Scientist: The target is a DNA-binding NtrC family response regulator from Pseudoxanthomonas.

Target sequence: MEKVRRVLFVEDEPDIAEVVADALSSEGFEVCVAANGRDALELLHTGIPFDSVITDVSMPDGVSGIDVAHEAARLNPAAKIIVASGHQLGHLPQLPERFEFIPKPYRLMGLLNAIS

Starting nanobody, numbered sequentially: EVQLVESGGGVVQPGGSLRLSCVASRISVAGQPMAWYRQTPGNQRDWLATIIAGNIIGYADSVKGRFTVSRDNAKNTVYLQMNSLRPEDTALYYCRDLSRSYWGQGTLVTVSS

Folding the sequences together gives this model.
Amino acid sequence: MEKVRRVLFVEDEPDIAEVVADALSSEGFEVCVAANGRDALELLHTGIPFDSVITDVSMPDGVSGIDVAHEAARLNPAAKIIVASGHQLGHLPQLPERFEFIPKPYRLMGLLNAIS
Amino acid sequence: EVQLVESGGGVVQPGGSLRLSCVASRISVAGQPMAWYRQTPGNQRDWLATIIAGNIIGYADSVKGRFTVSRDNAKNTVYLQMNSLRPEDTALYYCRDLSRSYWGQGTLVTVSS
């Protein structure tokens, strides 16, 4: 029996992505990193089941983290969805109540607690 | 420094087979989410196949039934077995470690008569 906790982590800053992916891996998660929204949507559509998605809102390729979050929720209604942003919620599209918002900059422990 | 090195590309006739290898160094492929992509000139890389923990595998529709991904943890290597090759499979093929988004440099496959 395996109980793999699989996370899609969407982050366009490579140094941040590496540090967070290392932390998630140390906690027993299987982490897949996407550097932008198009990469993230492609991974979601591979048929890989993700238990959690952590996504940055603003990404360079015009696919927002909000779009990624909605698609993840559509594909797995039970997935835990965490949205990270440096903007106040008032500048974001209306988020479904089930999505968890984390302000940037976030502490690693805060992120790990949110995904637990 | 982390490296993924693809090999096994070459020229093959339509209907032929090739096996590509991706040898990793400074990271382990064991239990890691690994993927194969390909790219034709002027286009984005296209996802082909992914192997994750527990050897759960997904394939793109364009290659399902013709391509098989596998790994050999003792050799720290991921393979892509390509059968029934077609001219449209001509591309540069890349191995990718999904856990940190590391990419290889690619190996060229040309399918032509």

Colleague: All structures and binding changes here are computed predictions, not laboratory measurements.

Scientist: The first step pairs A53Y with R100S. Binder A53 grazes target V4, R6 and E30, while R100 in CDR3 lies against helix residues E18, A21 and D22, forming a salt bridge with D22. What happens to complex formation?

Colleague: It's predicted to be strongly disfavoured, with no reliable pose. Losing the salt bridge or crowding position 53 could each be responsible.

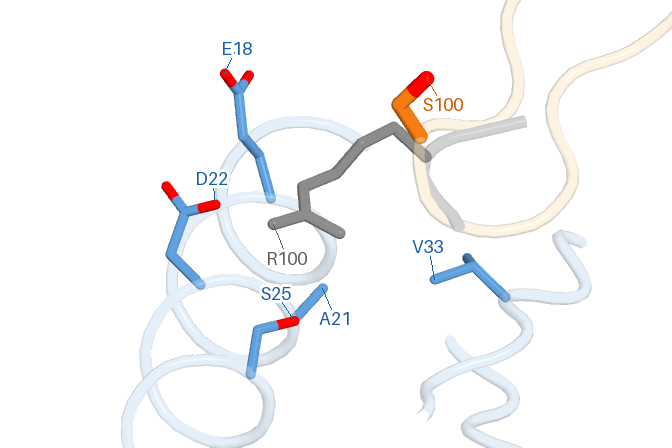
R100S overlaid on the parent's pose near target E18, A21 and D22, with the old side chain gray, the new one orange and target residues blue. Throughout, dashed lines are the polar contacts of just the one model drawn; the text follows the consensus of the predictions, so the two can differ.

Scientist: Binder S99 in CDR3 only brushes target A21, V31 and V33. Is binding preserved with S99K?

Colleague: No, predicted binding is reduced. The lysine reaches target A21, D22 and S25, but binder R100 loses its packing on A21 and D22. The two positive side chains probably compete for one patch.

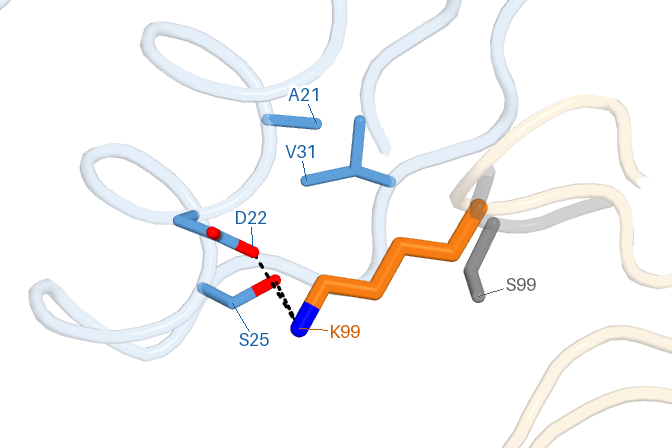
S99K beside target A21, D22, S25 and V31.

Scientist: Is L98Y with S101R a stronger binder? In CDR3, L98 rests on target C32 and L43 and hydrogen-bonds to V33, backbone to backbone. S101 skims V33.

Colleague: No, it's predicted to be far weaker and finds no dependable placement. Both swaps add bulk near the target's strand, which may not accommodate it.

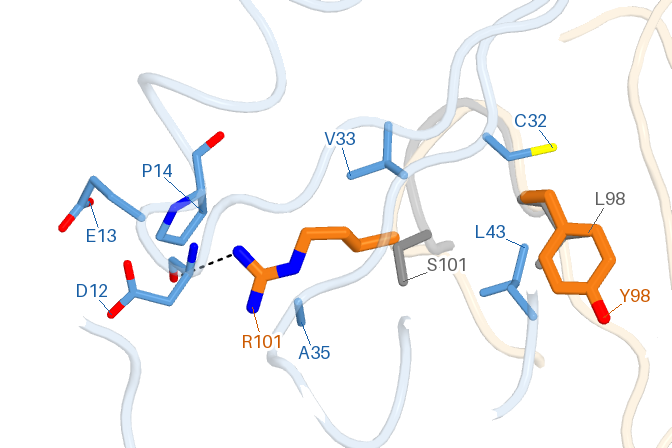
L98Y and S101R with target residues including C32, V33 and L43.

Scientist: How would P33I with S99V change the interaction? Binder P33 in CDR1 sits against target E30 and C32, and S99 lightly touches the same strand.

Colleague: They're expected to weaken it greatly, leaving the pose uncertain. Either branched side chain might fit poorly against the strand.

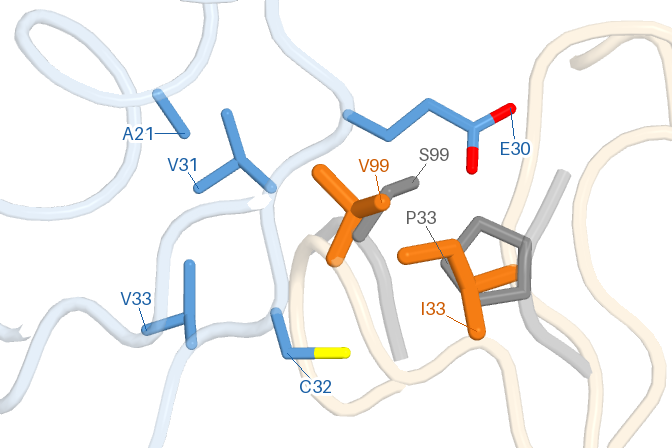
P33I and S99V near target A21 and E30 through V33.

Scientist: What about complex formation with G58L and R96S? G58 in CDR2 has no lasting contact. R96 in CDR3 hydrogen-bonds to the target's V33 backbone and forms a salt bridge with D39.

Colleague: It's predicted to be heavily disfavoured, with no convincing arrangement. Serine is too short and uncharged to replace arginine, a plausible cause, though the leucine could contribute.

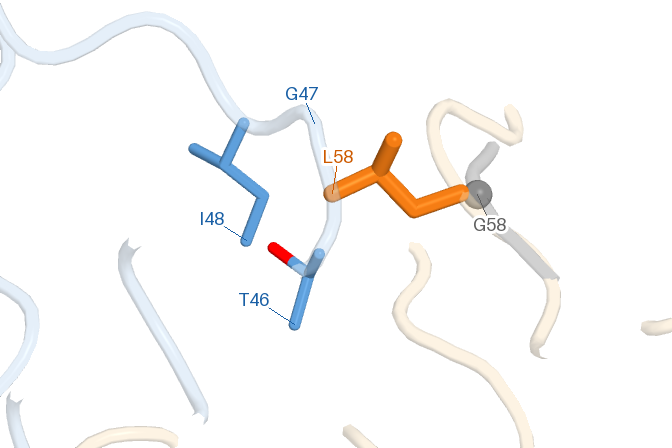
G58L overlaid on the parent's pose beside target T46, G47 and I48.

Scientist: Does binding survive S99P, replacing that light touch on target A21, V31 and V33?

Colleague: No, predicted binding drops sharply, and no trustworthy pose emerges. Proline restricts the backbone and lacks an amide hydrogen, so it may distort the loop where binder L98 pairs with the target's strand.

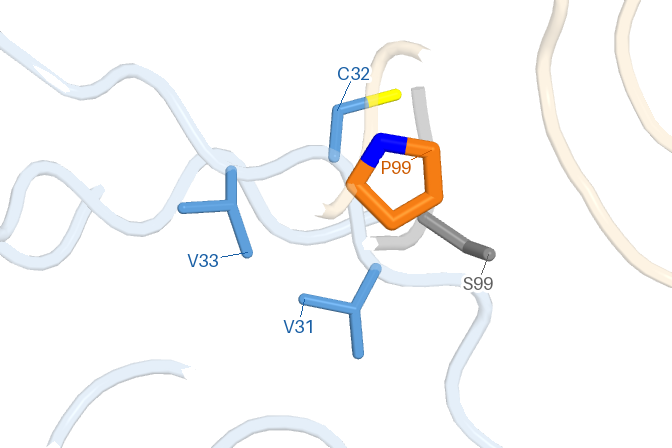
S99P beside target V31, C32 and V33.

Scientist: Does I52V with S101K beat the parent sequence? I52 in CDR2 leans on target R6 and I48, and S101 grazes V33.

Colleague: No, it's modelled as much weaker, without a settled pose. Valine may leave a gap, or position 101 may dislike long positive side chains, but neither swap is isolated.

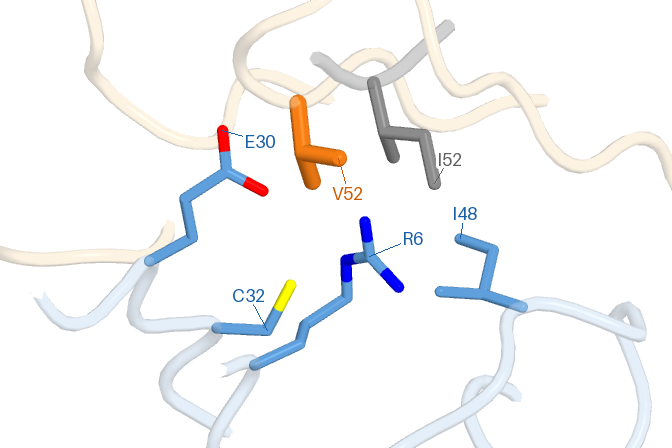
I52V among target R6, E30, C32 and I48.

Scientist: What would I52P with R100L do? They replace the residue against target R6 and I48 and the salt-bridge partner of D22.

Colleague: They're predicted to weaken the interaction severely, and the placement is unreliable. Leucine can't complement the acidic helix, and proline could disturb CDR2. Either might suffice.

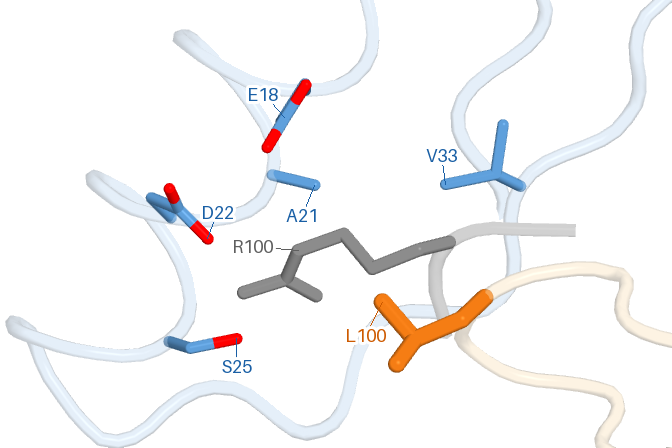
R100L near target E18, A21, D22 and S25.

Scientist: How does G58K alone affect complex formation, given that the glycine makes no steady contact?

Colleague: It's predicted to be strongly favoured, so this becomes the parent sequence. The lysine lies against target loop residue G47, and binder A53 now settles onto V4. No salt bridge appears, so the gain may come from added contact surface or a less flexible backbone.

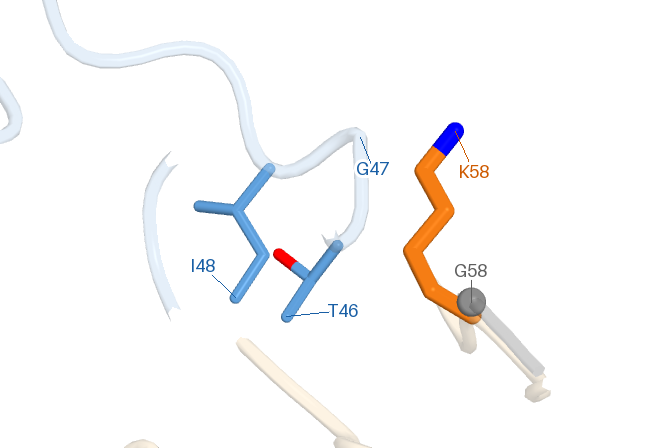
G58K beside target T46, G47 and I48.

Scientist: Is binding retained with S99I, where serine has only glancing contact with target A21, V31 and V33?

Colleague: No, it's predicted to fall steeply. The nanobody shifts, putting I99 against target R6 and E30. Binder P33 leaves E30 and C32, and framework W47 loses its backbone hydrogen bond to target E42. Isoleucine probably doesn't fit the original arrangement.

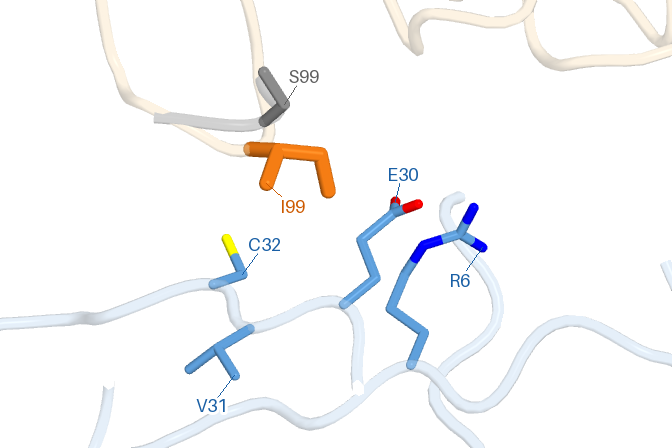
S99I near target R6, E30, V31 and C32, with the old binder overlaid on the new pose.

Scientist: Is R96N a stronger binder? It replaces the arginine holding target D39 and the V33 backbone.

Colleague: No, the prediction is far weaker, with no credible pose. Asparagine can hydrogen-bond but lacks arginine's reach and charge. As a lone swap, it suggests R96 is an anchor.

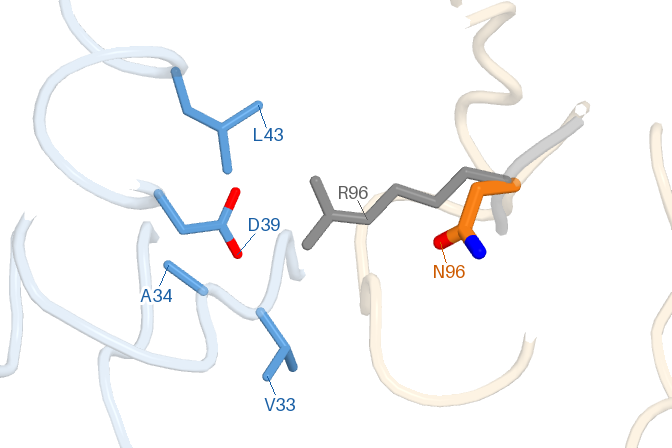
R96N overlaid on the parent's pose near target V33, A34, D39 and L43.

Scientist: How would Q32R with A53S alter things? Binder Q32 in CDR1 has no stable contact. A53 rests on target V4, and its backbone hydrogen-bonds to E30.

Colleague: They're predicted to strengthen the interaction, and both join the parent sequence. Serine keeps the backbone bond and adds hydrogen bonds to target R6 and E30, while binder Q44 gains contact with target R38. R32 still touches nothing steadily, so the hydroxyl is the likelier explanation, though it isn't isolated.

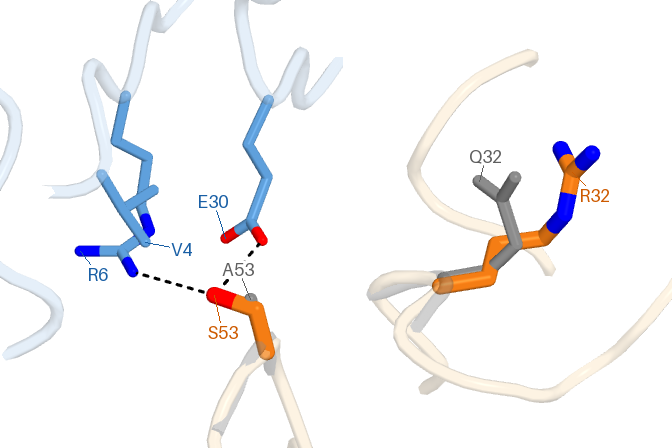
A53S and Q32R with target V4, R6 and E30.

Scientist: Next come S53N and L98F. S53 bonds to target R6 and E30, and L98 contacts C32, L43 and the V33 backbone. What's the outlook for complex formation?

Colleague: It's predicted to be greatly disfavoured. The nanobody moves: N53 hardly reaches target E30, and F98 lies on D39 and L43, pairing with the backbone of A35 instead of V33. Either larger side chain might push the binder out of register.

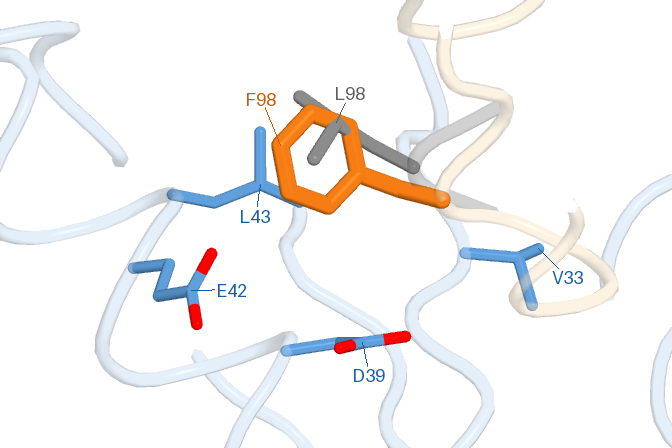
L98F near target V33, D39, E42 and L43, with the old binder overlaid on the new pose.

Scientist: Is binding preserved with S101G and Y102G? In the current parent, S101 sits against target V33 and Y102 hydrogen-bonds to E18.

Colleague: Yes, predicted binding is essentially preserved, though the parent sequence stays. G101 only skims target V33, and the E18 bond disappears. These contacts seem dispensable, unless the two swaps offset each other.

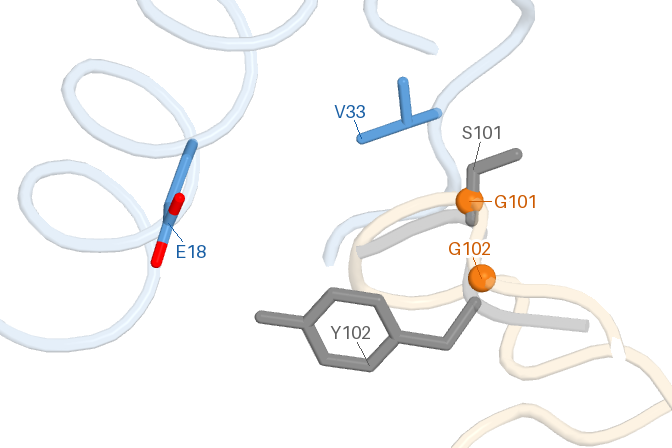
S101G and Y102G near target E18 and V33.

Scientist: Is I52M with S101N stronger than the parent? I52 contacts target R6 and I48, and S101 contacts V33.

Colleague: Yes, it's predicted to be stronger, and both swaps carry forward. M52 spans target E30, C32 and I48, and N101 stays on V33, although binder S53 loses its bond to R6. Flexible methionine may fit this partly hydrophobic patch better, but asparagine could share the credit.

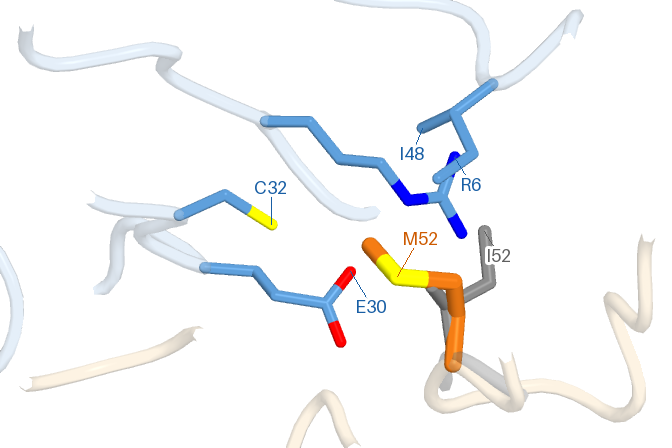
I52M among target R6, E30, C32 and I48.

Scientist: What would L98F do alongside S99N? L98 holds target C32, L43 and the V33 backbone, while S99 brushes A21, V31 and V33.

Colleague: The pair is expected to weaken the interaction. F98 keeps leucine's contacts, and N99 hydrogen-bonds to target S25. However, binder R100 loses packing on target A21 and D22, and W47 on E42. The R100 loss echoes S99K, suggesting that a larger residue at 99 unsettles its neighbour.

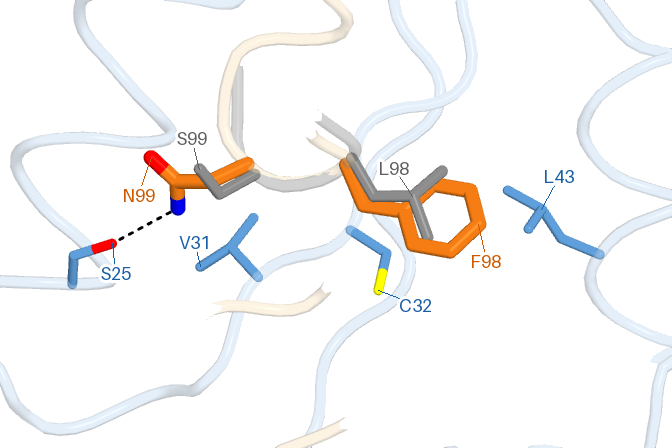
L98F and S99N near target S25, V31, C32 and L43.

Scientist: Binder M52 covers target E30, C32 and I48. What does M52R do to complex formation?

Colleague: It's predicted to be strongly disfavoured. Arginine keeps only the packing on target I48 and comes close to R6, where the like charges probably repel. Binder W47 and R100 also lose packing on target E42 and D22, respectively.

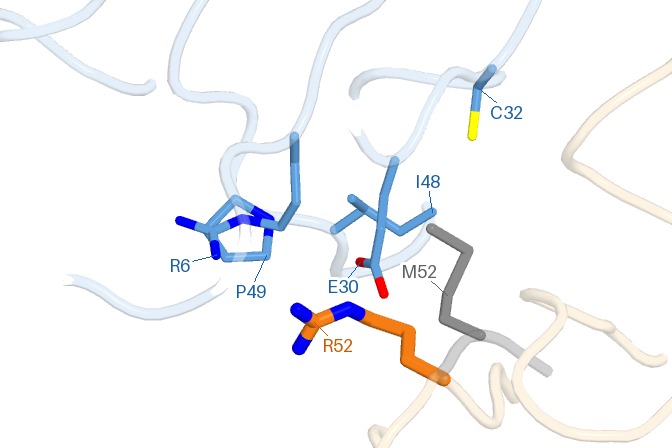
M52R near target R6, E30, C32, I48 and P49.

Scientist: Does binding hold up with L98R, replacing the leucine on target C32, L43 and the V33 backbone?

Colleague: No, it's predicted to be much reduced. The pose changes, R98 makes no lasting contact, and binder R96 loses its bond to target V33, as does N101 its packing there. A charged group probably can't settle into leucine's hydrophobic site.

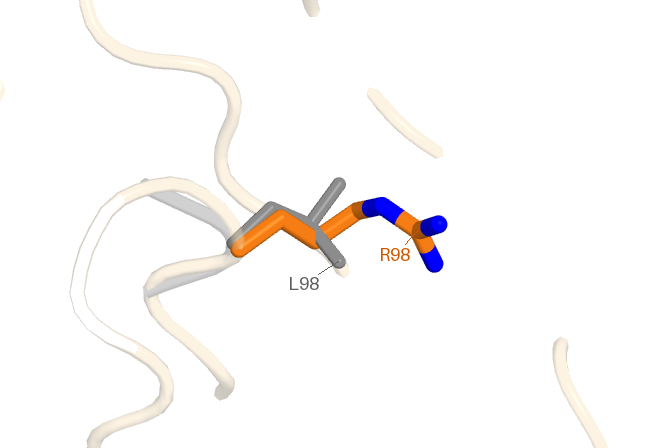
L98R with the old binder overlaid on the new pose and no target residue close enough to draw.

Scientist: Which design is best overall?

Colleague: The one carrying Q32R, I52M, A53S, G58K and S101N. It's predicted to bind far better than the start, with a confidently modelled interface.

Final sequence: EVQLVESGGGVVQPGGSLRLSCVASRISVAGRPMAWYRQTPGNQRDWLATIMSGNIIKYADSVKGRFTVSRDNAKNTVYLQMNSLRPEDTALYYCRDLSRNYWGQGTLVTVSS

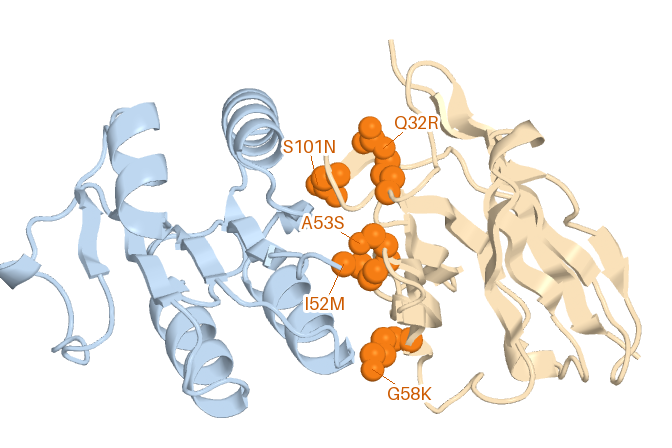
The final complex, with the target pale blue, the binder pale orange and side chains that differ from the start as orange spheres.

Scientist: So what does this target want from a binder?

Colleague: The predictions favour a grip on the target's E30 to V33 strand, flanked by salt bridges. Binder L98 supplies backbone pairing and hydrophobic packing, R96 reaches target D39, and R100 reaches D22, though R100 is only ever replaced alongside another swap. Binder P33 rests on the strand, W47 on target E42 and T46, and T50 on I48.

In CDR2, they favour lysine at 58 against target G47 and, on evidence from paired swaps, flexible hydrophobic methionine at 52 and small polar serine at 53. Binder positions 101 and 102 appear to tolerate glycine.

They argue against shortening R96, putting arginine at 52 or 98, or replacing the small serine at 99, where every variant fares worse. Aromatics at 98 and positive residues at 101 also look risky, though only in pairs. Here, a new contact tends not to pay when it displaces an existing one at the core of the interface.